Side-chain changes in a minibinder against a Thermococcus HEPN domain-containing protein

The target was a HEPN domain-containing protein from Thermococcus, with the sequence: MSYKEWLKKAEKDLILSRLSLSEGIYDYAAFHAQQCAEKALKAFLVWSSKPIKKTHDIGELIILCSQIDGEFMELFELDVDLLTAYAVEARYPTLHEPDREEAERAIELAEIALSFVKSKITSP

The starting design was a 68-residue minibinder, with the sequence: MSFIKQIKDNKDEFLDFLKEVKKEGGDFPPVSKKSSVPERLFRLAYYAVGNEEGLDAFYKLVEKILNR

Predicted complex (target, then binder):
């Protein structure tokens, strides 16, 4: 799958997260926000001719991207690695359910990750 | 003395510890929205150990945090 296909899927997840937020489905909003960032970071790995690891851990993906371009550590400074926690509910439904503010924050983090990746690919 | 300062000052010992944790199949609690910066850094270090470029980026982040 090309890096462009990964970016397309990330964009679709961002759309779904915003729709879920508008419908008051905050766990799905947070889940799709995490999926957006995951796919964006995977798009960068593919664009960089690196293998993709099957992982949902945004912190792990930040490290993998930072092995190529150390500026990806800025995503940790912006708390983007916390997106992993926002998706936990989809895998562990007996844990915490996000409220509206948490879903909004998750979408903000996804937007940061997607925008950052796009800037790196367009400005190598 | 903060955990973050200990990571910087004891690099070889910290990396040896992480290699042992990986060897044992370390059991991390789920990432929490309430996870502290030290807990999040530990997870990053865990993923970085074994890759020189990743560790270089990690330690630059550690220094940045300590100097802010």
């Amino acid at each position: 799958m090309s890096y462009k296909e990964w970016l397309k899927k990330a964009e679709k997840d961002l759309i779904l997260s915003r729709l879920s937020l508008s419908e008051g489905i905050y766990d799905y909003a947070a889940f799709h926000a995490q999926q957006c960032a995951e796919k964006a970071l995977k798009a960068f790995l593919v664009w960089s001719s690196k293998p993709i690891k099957k992982t949902h851990d945004i912190g792990e993906l930040i490290i993998l991207c930072s092995q190529i371009d150390g500026e990806f550590m800025e995503l940790f400074e912006l708390d983007v690695d916390l997106l992993t926690a926002y998706a936990v509910e989809a895998r562990y439904p007996t844990l915490h359910e996000p409220d509206r503010e948490e879903a909004e924050r998750a979408i903000e983090l996804a937007e940061i990750a997607l925008s950052f990746v796009k800037s790196k690919i367009t400005s190598p | 003395m903060s955990f973050i300062k200990q990571i910087k000052d004891n690099k070889d010992e910290f990396l040896d510890f992480l290699k042992e944790v990986k060897k044992e199949g370390g059991d991390f609690p789920p990432v929490s929205k309430k996870s502290s910066v030290p807990e999040r850094l530990f997870r990053l270090a865990y993923y970085a150990v074994g890759n020189e470029e990743g560790l270089d980026a990690f330690y630059k982040l550690v220094e940045k945090i300590l100097n802010r």

All structures and effects on binding were computed, and none was measured.

In the first trial, predicted affinity decreased as a result of Ala57Asn. Ala57, in the binder's fourth helix, had rested against target Met73. Asparagine kept that contact and added hydrogen bonds to the side chain and backbone of target Ser66. These bonds may not have repaid the cost of stripping water from a polar amide, and the starting design remained the parent sequence.

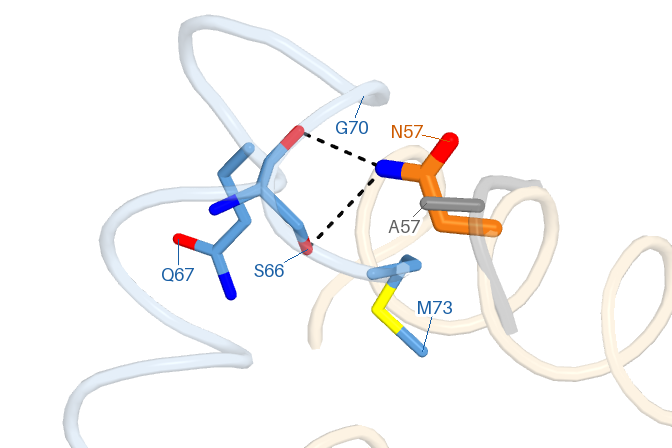
Ala57Asn is shown near target Ser66, Gln67, Gly70 and Met73, with the old side chain in gray, the new one in orange and target residues in blue. Dashes in these pictures mark polar contacts in a single prediction; the text counts only contacts that most of the models share.

The second trial paired Arg43Tyr with Asn51Ile, which pushed predicted binding sharply downward. Arg43, in the binder's third helix, had formed a salt bridge with target Asp57, while Asn51, in the following loop, had touched target Gln67. The variant could not be placed reliably on the target, so its contacts were unknown. Loss of the charge pair was a plausible cause, although the two changes could not be separated.

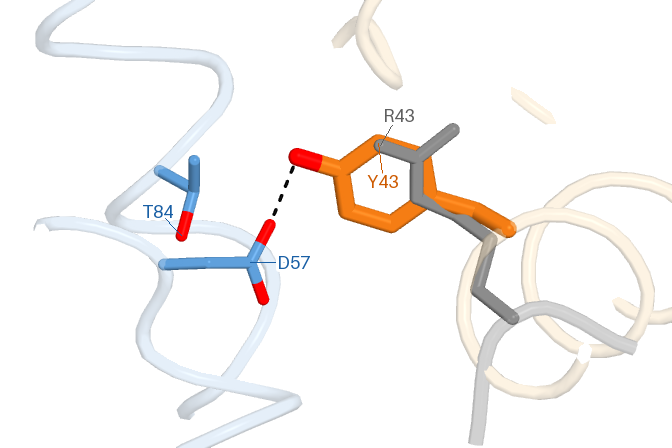
Arg43Tyr is shown with target Asp57 and Thr84.

When the binder took on Tyr47Ile and Gly54Ser in the third trial, the result was a large loss of predicted binding. Tyr47, in its third helix, had lain against target Asp57, Glu60 and Ile63 and hydrogen bonded to the aspartate. Isoleucine still met Glu60 and Ile63 but, being shorter and without a hydroxyl, lost Asp57. Ser54, in the binder's fourth helix, gained a hydrogen bond to target Gln67, which glycine had only grazed. That gain may have been too small to compensate, or the serine may have carried its own cost.

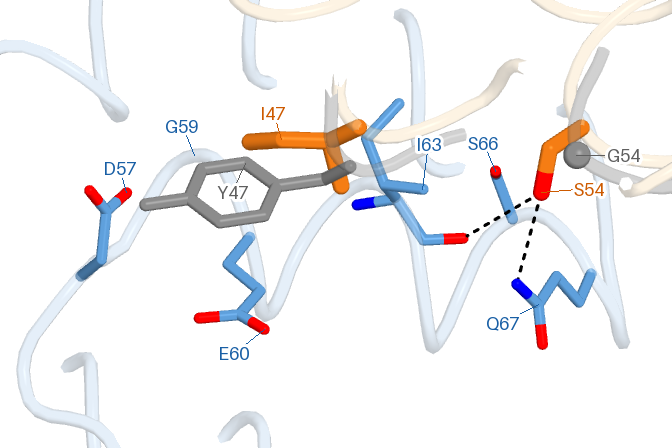
Tyr47Ile and Gly54Ser are shown with target residues including Asp57, Glu60, Ile63 and Gln67.

In the fourth trial, Ala57Gly and Phe58Trp made for a much worse predicted binder. Both positions lay in the binder's fourth helix, where Ala57 had packed against target Met73 and Phe58 had only brushed it. No dependable model of the new complex emerged. Glycine may have loosened the helix while removing a small nonpolar contact, and the larger tryptophan may have disturbed the binder's own packing.

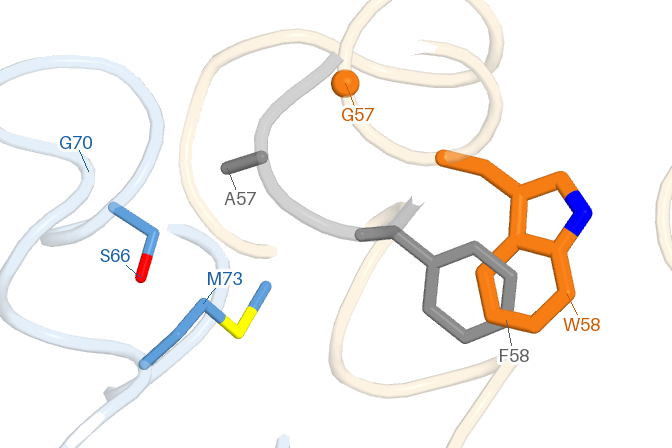
Ala57Gly and Phe58Trp are overlaid on the parent's pose beside target Ser66, Gly70 and Met73.

As a result of Arg40Glu and Phe58Tyr, computed affinity fell steeply in the fifth trial. Arg40, in the binder's third helix, had formed salt bridges with target Asp79 and Asp81, hydrogen bonded to the backbone of target Phe76, and lain against Phe76 and Leu82. The variant's position was uncertain, but a glutamate here would be expected to repel the aspartates. A contribution from the hydroxyl added to binder residue 58, at the margin of the interface, could not be excluded.

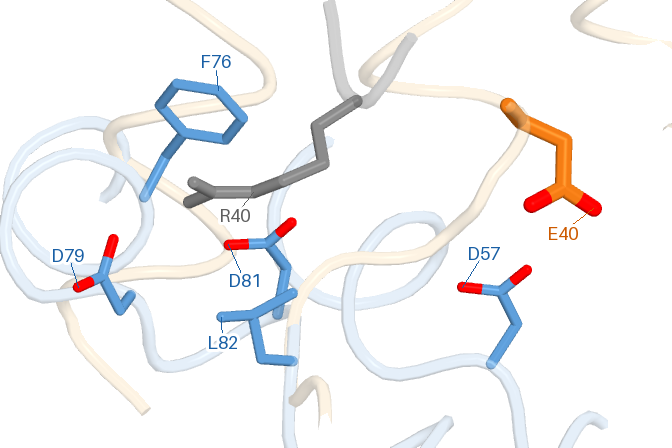
Arg40Glu is overlaid on the parent's pose near target Phe76, Asp79, Asp81 and Leu82.

In the sixth trial, Arg40Trp and Gly54Asn drove modelled binding far downward and left the bound arrangement unresolved. Tryptophan offered a broad surface for target Phe76 and Leu82, but no charge for the aspartates that arginine had engaged. Asparagine might also have crowded the space where binder Gly54 approached target Gln67 and Met73.

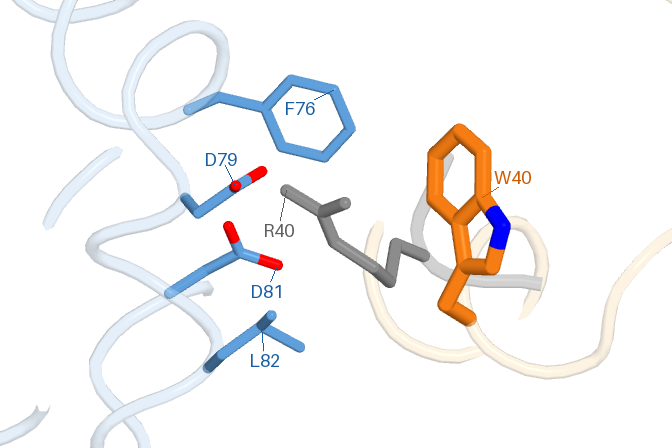
Arg40Trp is superimposed on the parent's pose with target Phe76, Asp79, Asp81 and Leu82.

Giving the binder Arg40Met and Leu61Lys in the seventh trial brought a large predicted loss of binding. Leu61, in its fourth helix, had packed against target Met73, Phe76 and Glu77. With no trustworthy structure for the variant, the reasons could only be inferred. Methionine preserved a flexible chain but removed the charge beside the target's aspartates, while lysine put a charge beside its nonpolar Met73 and Phe76.

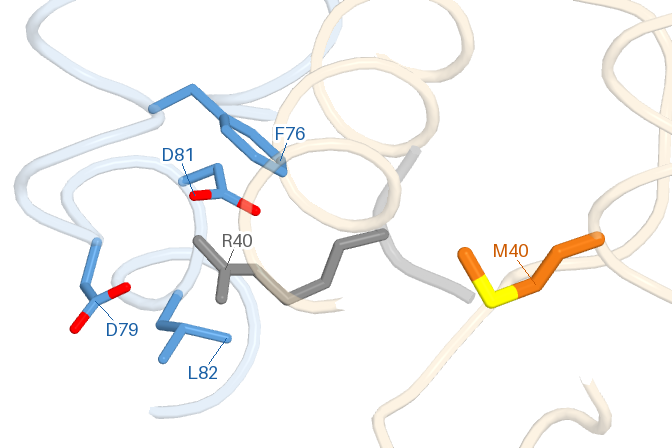
Arg40Met is laid onto the parent's pose among target Phe76, Asp79, Asp81 and Leu82.

Leu44Ala alone, in the eighth trial, made for a far poorer binder in the predictions. From the binder's third helix, Leu44 had reached target Gly59, Ile63 and Phe76, and without it the complex could no longer be modelled with confidence. A methyl group was probably too short to cover this nonpolar patch. Because nothing else had changed, the loss could be assigned to this position.

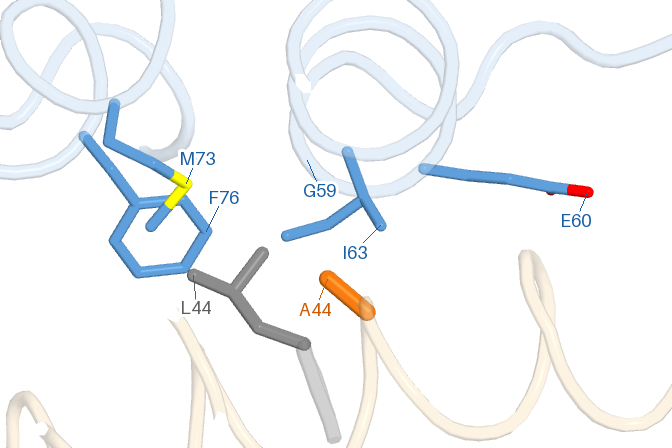
Leu44Ala is shown with target Gly59, Glu60, Ile63, Met73 and Phe76.

In the ninth trial, predicted affinity dropped greatly as a result of Tyr47Ser and Glu53Phe. Binder Tyr47 had spanned target Asp57, Glu60 and Ile63, and Glu53, in the binder's fourth helix, had leaned on target Gln67. The new contacts could not be established. Serine retained a hydroxyl but lacked the ring's reach and surface, so the outcome was consistent with a need for tyrosine, although here too a second change clouded the reading.

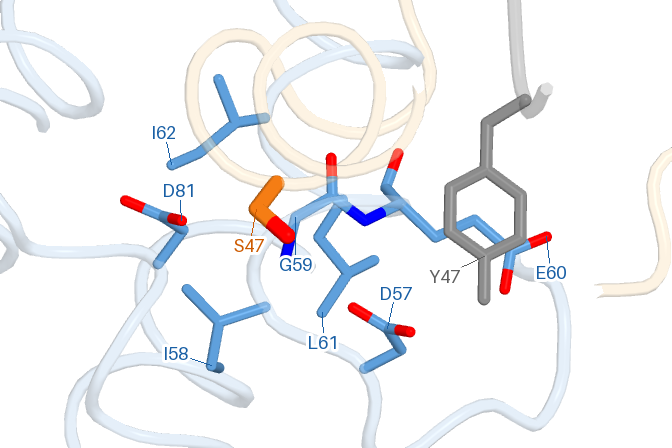
Tyr47Ser is overlaid on the parent's pose near target residues including Asp57, Gly59 and Glu60.

The tenth trial combined Leu61Phe and Lys64Phe, which sent predicted binding steeply downward. Lys64, in the binder's fourth helix, had formed a salt bridge with target Glu77, next to the contact of binder Leu61 with target Met73 and Phe76. The variant had no well-defined placement. Phenylalanine could not supply the salt bridge, and rigid rings a helical turn apart may have fitted this surface poorly.

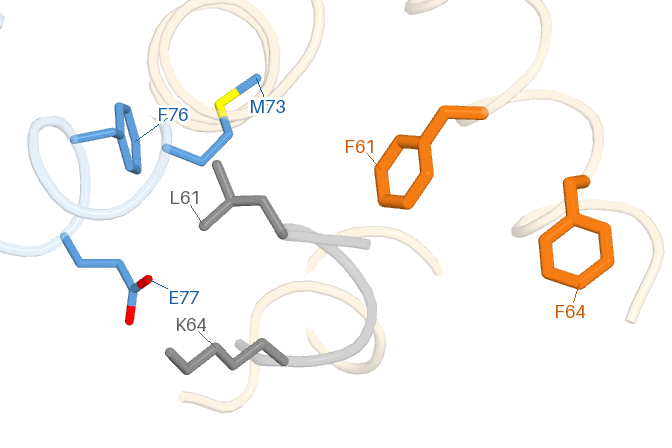
Leu61Phe and Lys64Phe are superimposed on the parent's pose with target Met73, Phe76 and Glu77.

When the binder took on Val31Ala in the eleventh trial, the predicted result was a loss of binding. Val31, in a binder loop, had touched target Leu82 and Thr84. Alanine kept Thr84 and met target Ala85, but no longer reached Leu82. The branched side chain probably covered this patch more fully, although the penalty was smaller than that for shortening binder Leu44.

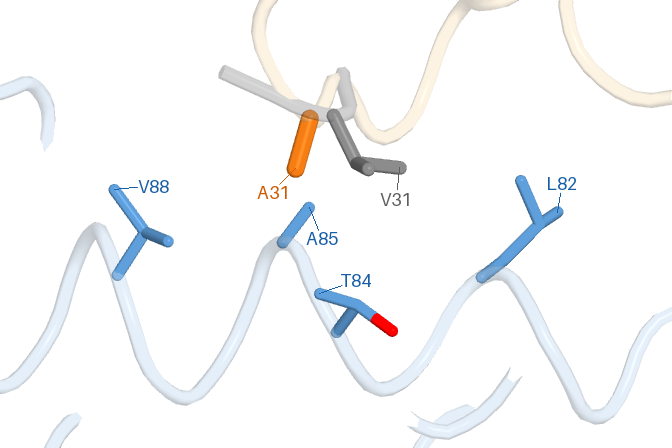
Val31Ala is shown with target Leu82, Thr84, Ala85 and Val88.

In the twelfth trial, Arg40Asn and Leu61Val made for a much weaker predicted binder, whose position on the target was unclear. Asparagine was polar but lacked the length and charge with which arginine had engaged target Asp79 and Asp81, and valine offered less reach toward target Met73 and Phe76. Acidic, aromatic, flexible nonpolar and neutral polar replacements of binder Arg40 had thus all accompanied large losses. This suggested that arginine mattered, though it was never replaced alone.

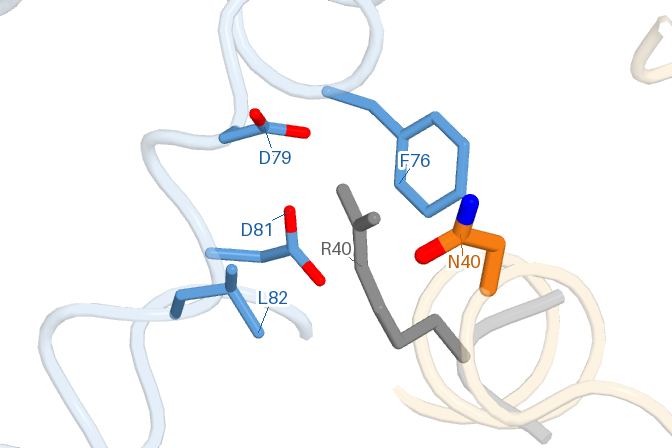
Arg40Asn is laid onto the parent's pose beside target Phe76, Asp79, Asp81 and Leu82.

As a result of Leu44Gln and Asn51Tyr, modelled affinity decreased sharply in the thirteenth trial, again without a reliable complex. Glutamine was close to leucine in size, but would have brought an amide into the nonpolar patch at target Ile63 and Phe76. Together with Leu44Ala, this suggested a need for both bulk and hydrophobicity. The tyrosine, replacing a smaller residue beside target Gln67, may also have contributed.

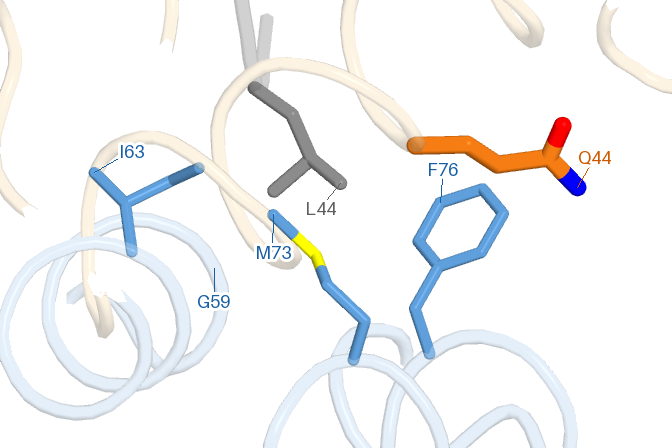
Leu44Gln is overlaid on the parent's pose with target Gly59, Ile63, Met73 and Phe76.

The fourteenth trial paired Lys33Pro with Glu53Lys, which pushed predicted binding upward. Lys33, in a binder loop, had formed a hydrogen bond with target His96 and a salt bridge with target Glu102, whereas proline simply rested against His96. Binder Lys53 touched target Gln67, as the glutamate had. These contacts did not explain the gain. Proline may have stiffened the loop, or lysine may have suited the acidic binding surface, but neither was tested alone. Both changes were carried into the new parent sequence.

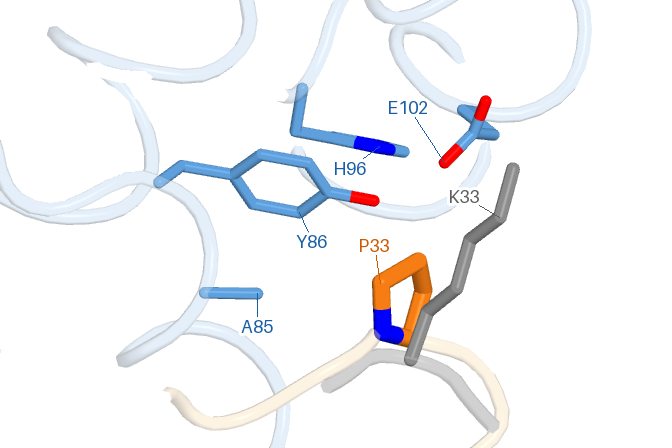
Lys33Pro is shown with target Ala85, Tyr86, His96 and Glu102.

When this parent sequence took on Ala57Asn in the fifteenth trial, the result was essentially no change in predicted binding. As in the first trial, asparagine kept the alanine's contact with target Met73 and added hydrogen bonds to target Ser66. Its cost therefore seemed to depend on the surrounding sequence, but in neither setting did the added bonds bring an advantage. Alanine was retained.

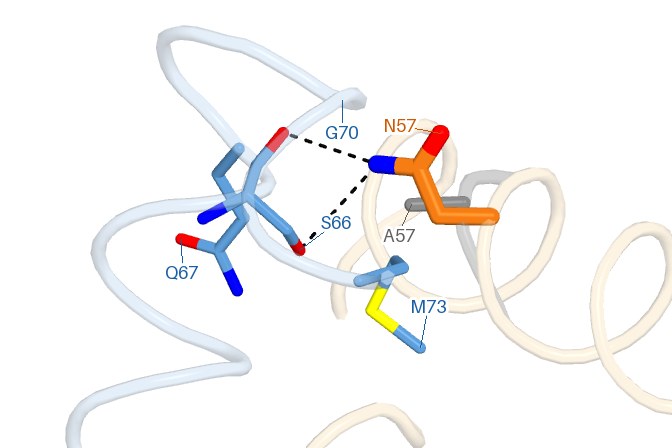
Ala57Asn is shown beside target Ser66, Gln67, Gly70 and Met73.

In the sixteenth trial, Glu20Lys made for a better predicted binder. The position lay in the binder's second helix, and neither side chain made a lasting contact with the target, so direct contacts offered no explanation. Reversing the charge may have improved long-range attraction to the acidic site, or altered interactions within the binder. The change was kept.

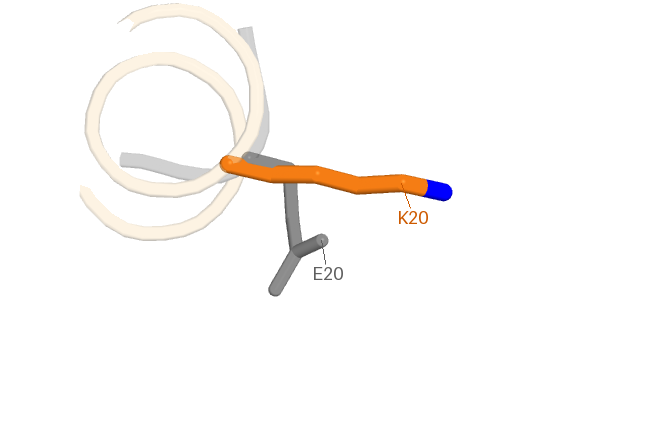
Glu20Lys is shown with no target residue near enough to be drawn.

The best design overall carried Glu20Lys, Lys33Pro and Glu53Lys, had a confidently modelled interface, and was predicted to bind far better than the starting design. Its sequence was: MSFIKQIKDNKDEFLDFLKKVKKEGGDFPPVSPKSSVPERLFRLAYYAVGNEKGLDAFYKLVEKILNR

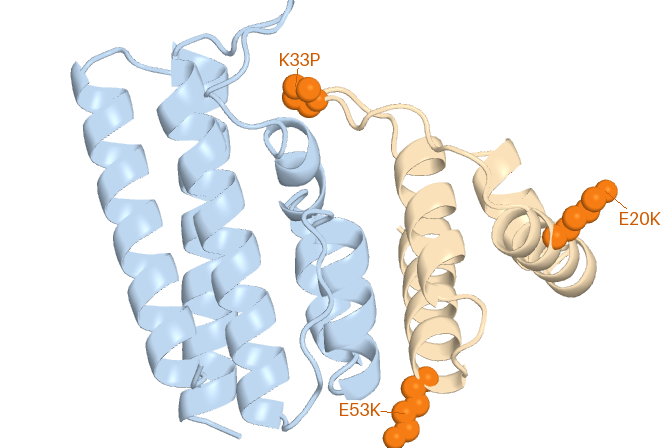
The whole final complex is shown with the target in pale blue, the binder in pale orange and the side chains changed by Glu20Lys, Lys33Pro and Glu53Lys as orange spheres.

Overall, the predictions favored a binder whose third and fourth helices covered a nonpolar patch on the target and met the surrounding acids with positive charges. The clearest preference was for a sizeable aliphatic side chain at binder position 44, against target Gly59, Ile63, Met73 and Phe76. Binder Leu41, Ala48, Ala57 and Leu61 completed that packing, and Val31 was preferred to alanine beside target Leu82. Paired changes gave less direct support for binder Arg40 at target Asp79 and Asp81, binder Arg43 and Tyr47 at target Asp57, and binder Lys64 at target Glu77, which binder Arg68 also engaged in the final model.

The predictions disfavored shortening Leu44 or Val31, as well as variants that put polar groups into the nonpolar patch or gave up Tyr47 or the helices' salt bridges. An extra hydrogen bond was not in itself a gain. They favored leaving the central contacts intact and adjusting the binder's periphery, with lysine at position 20 and the combination of proline at 33 and lysine at 53.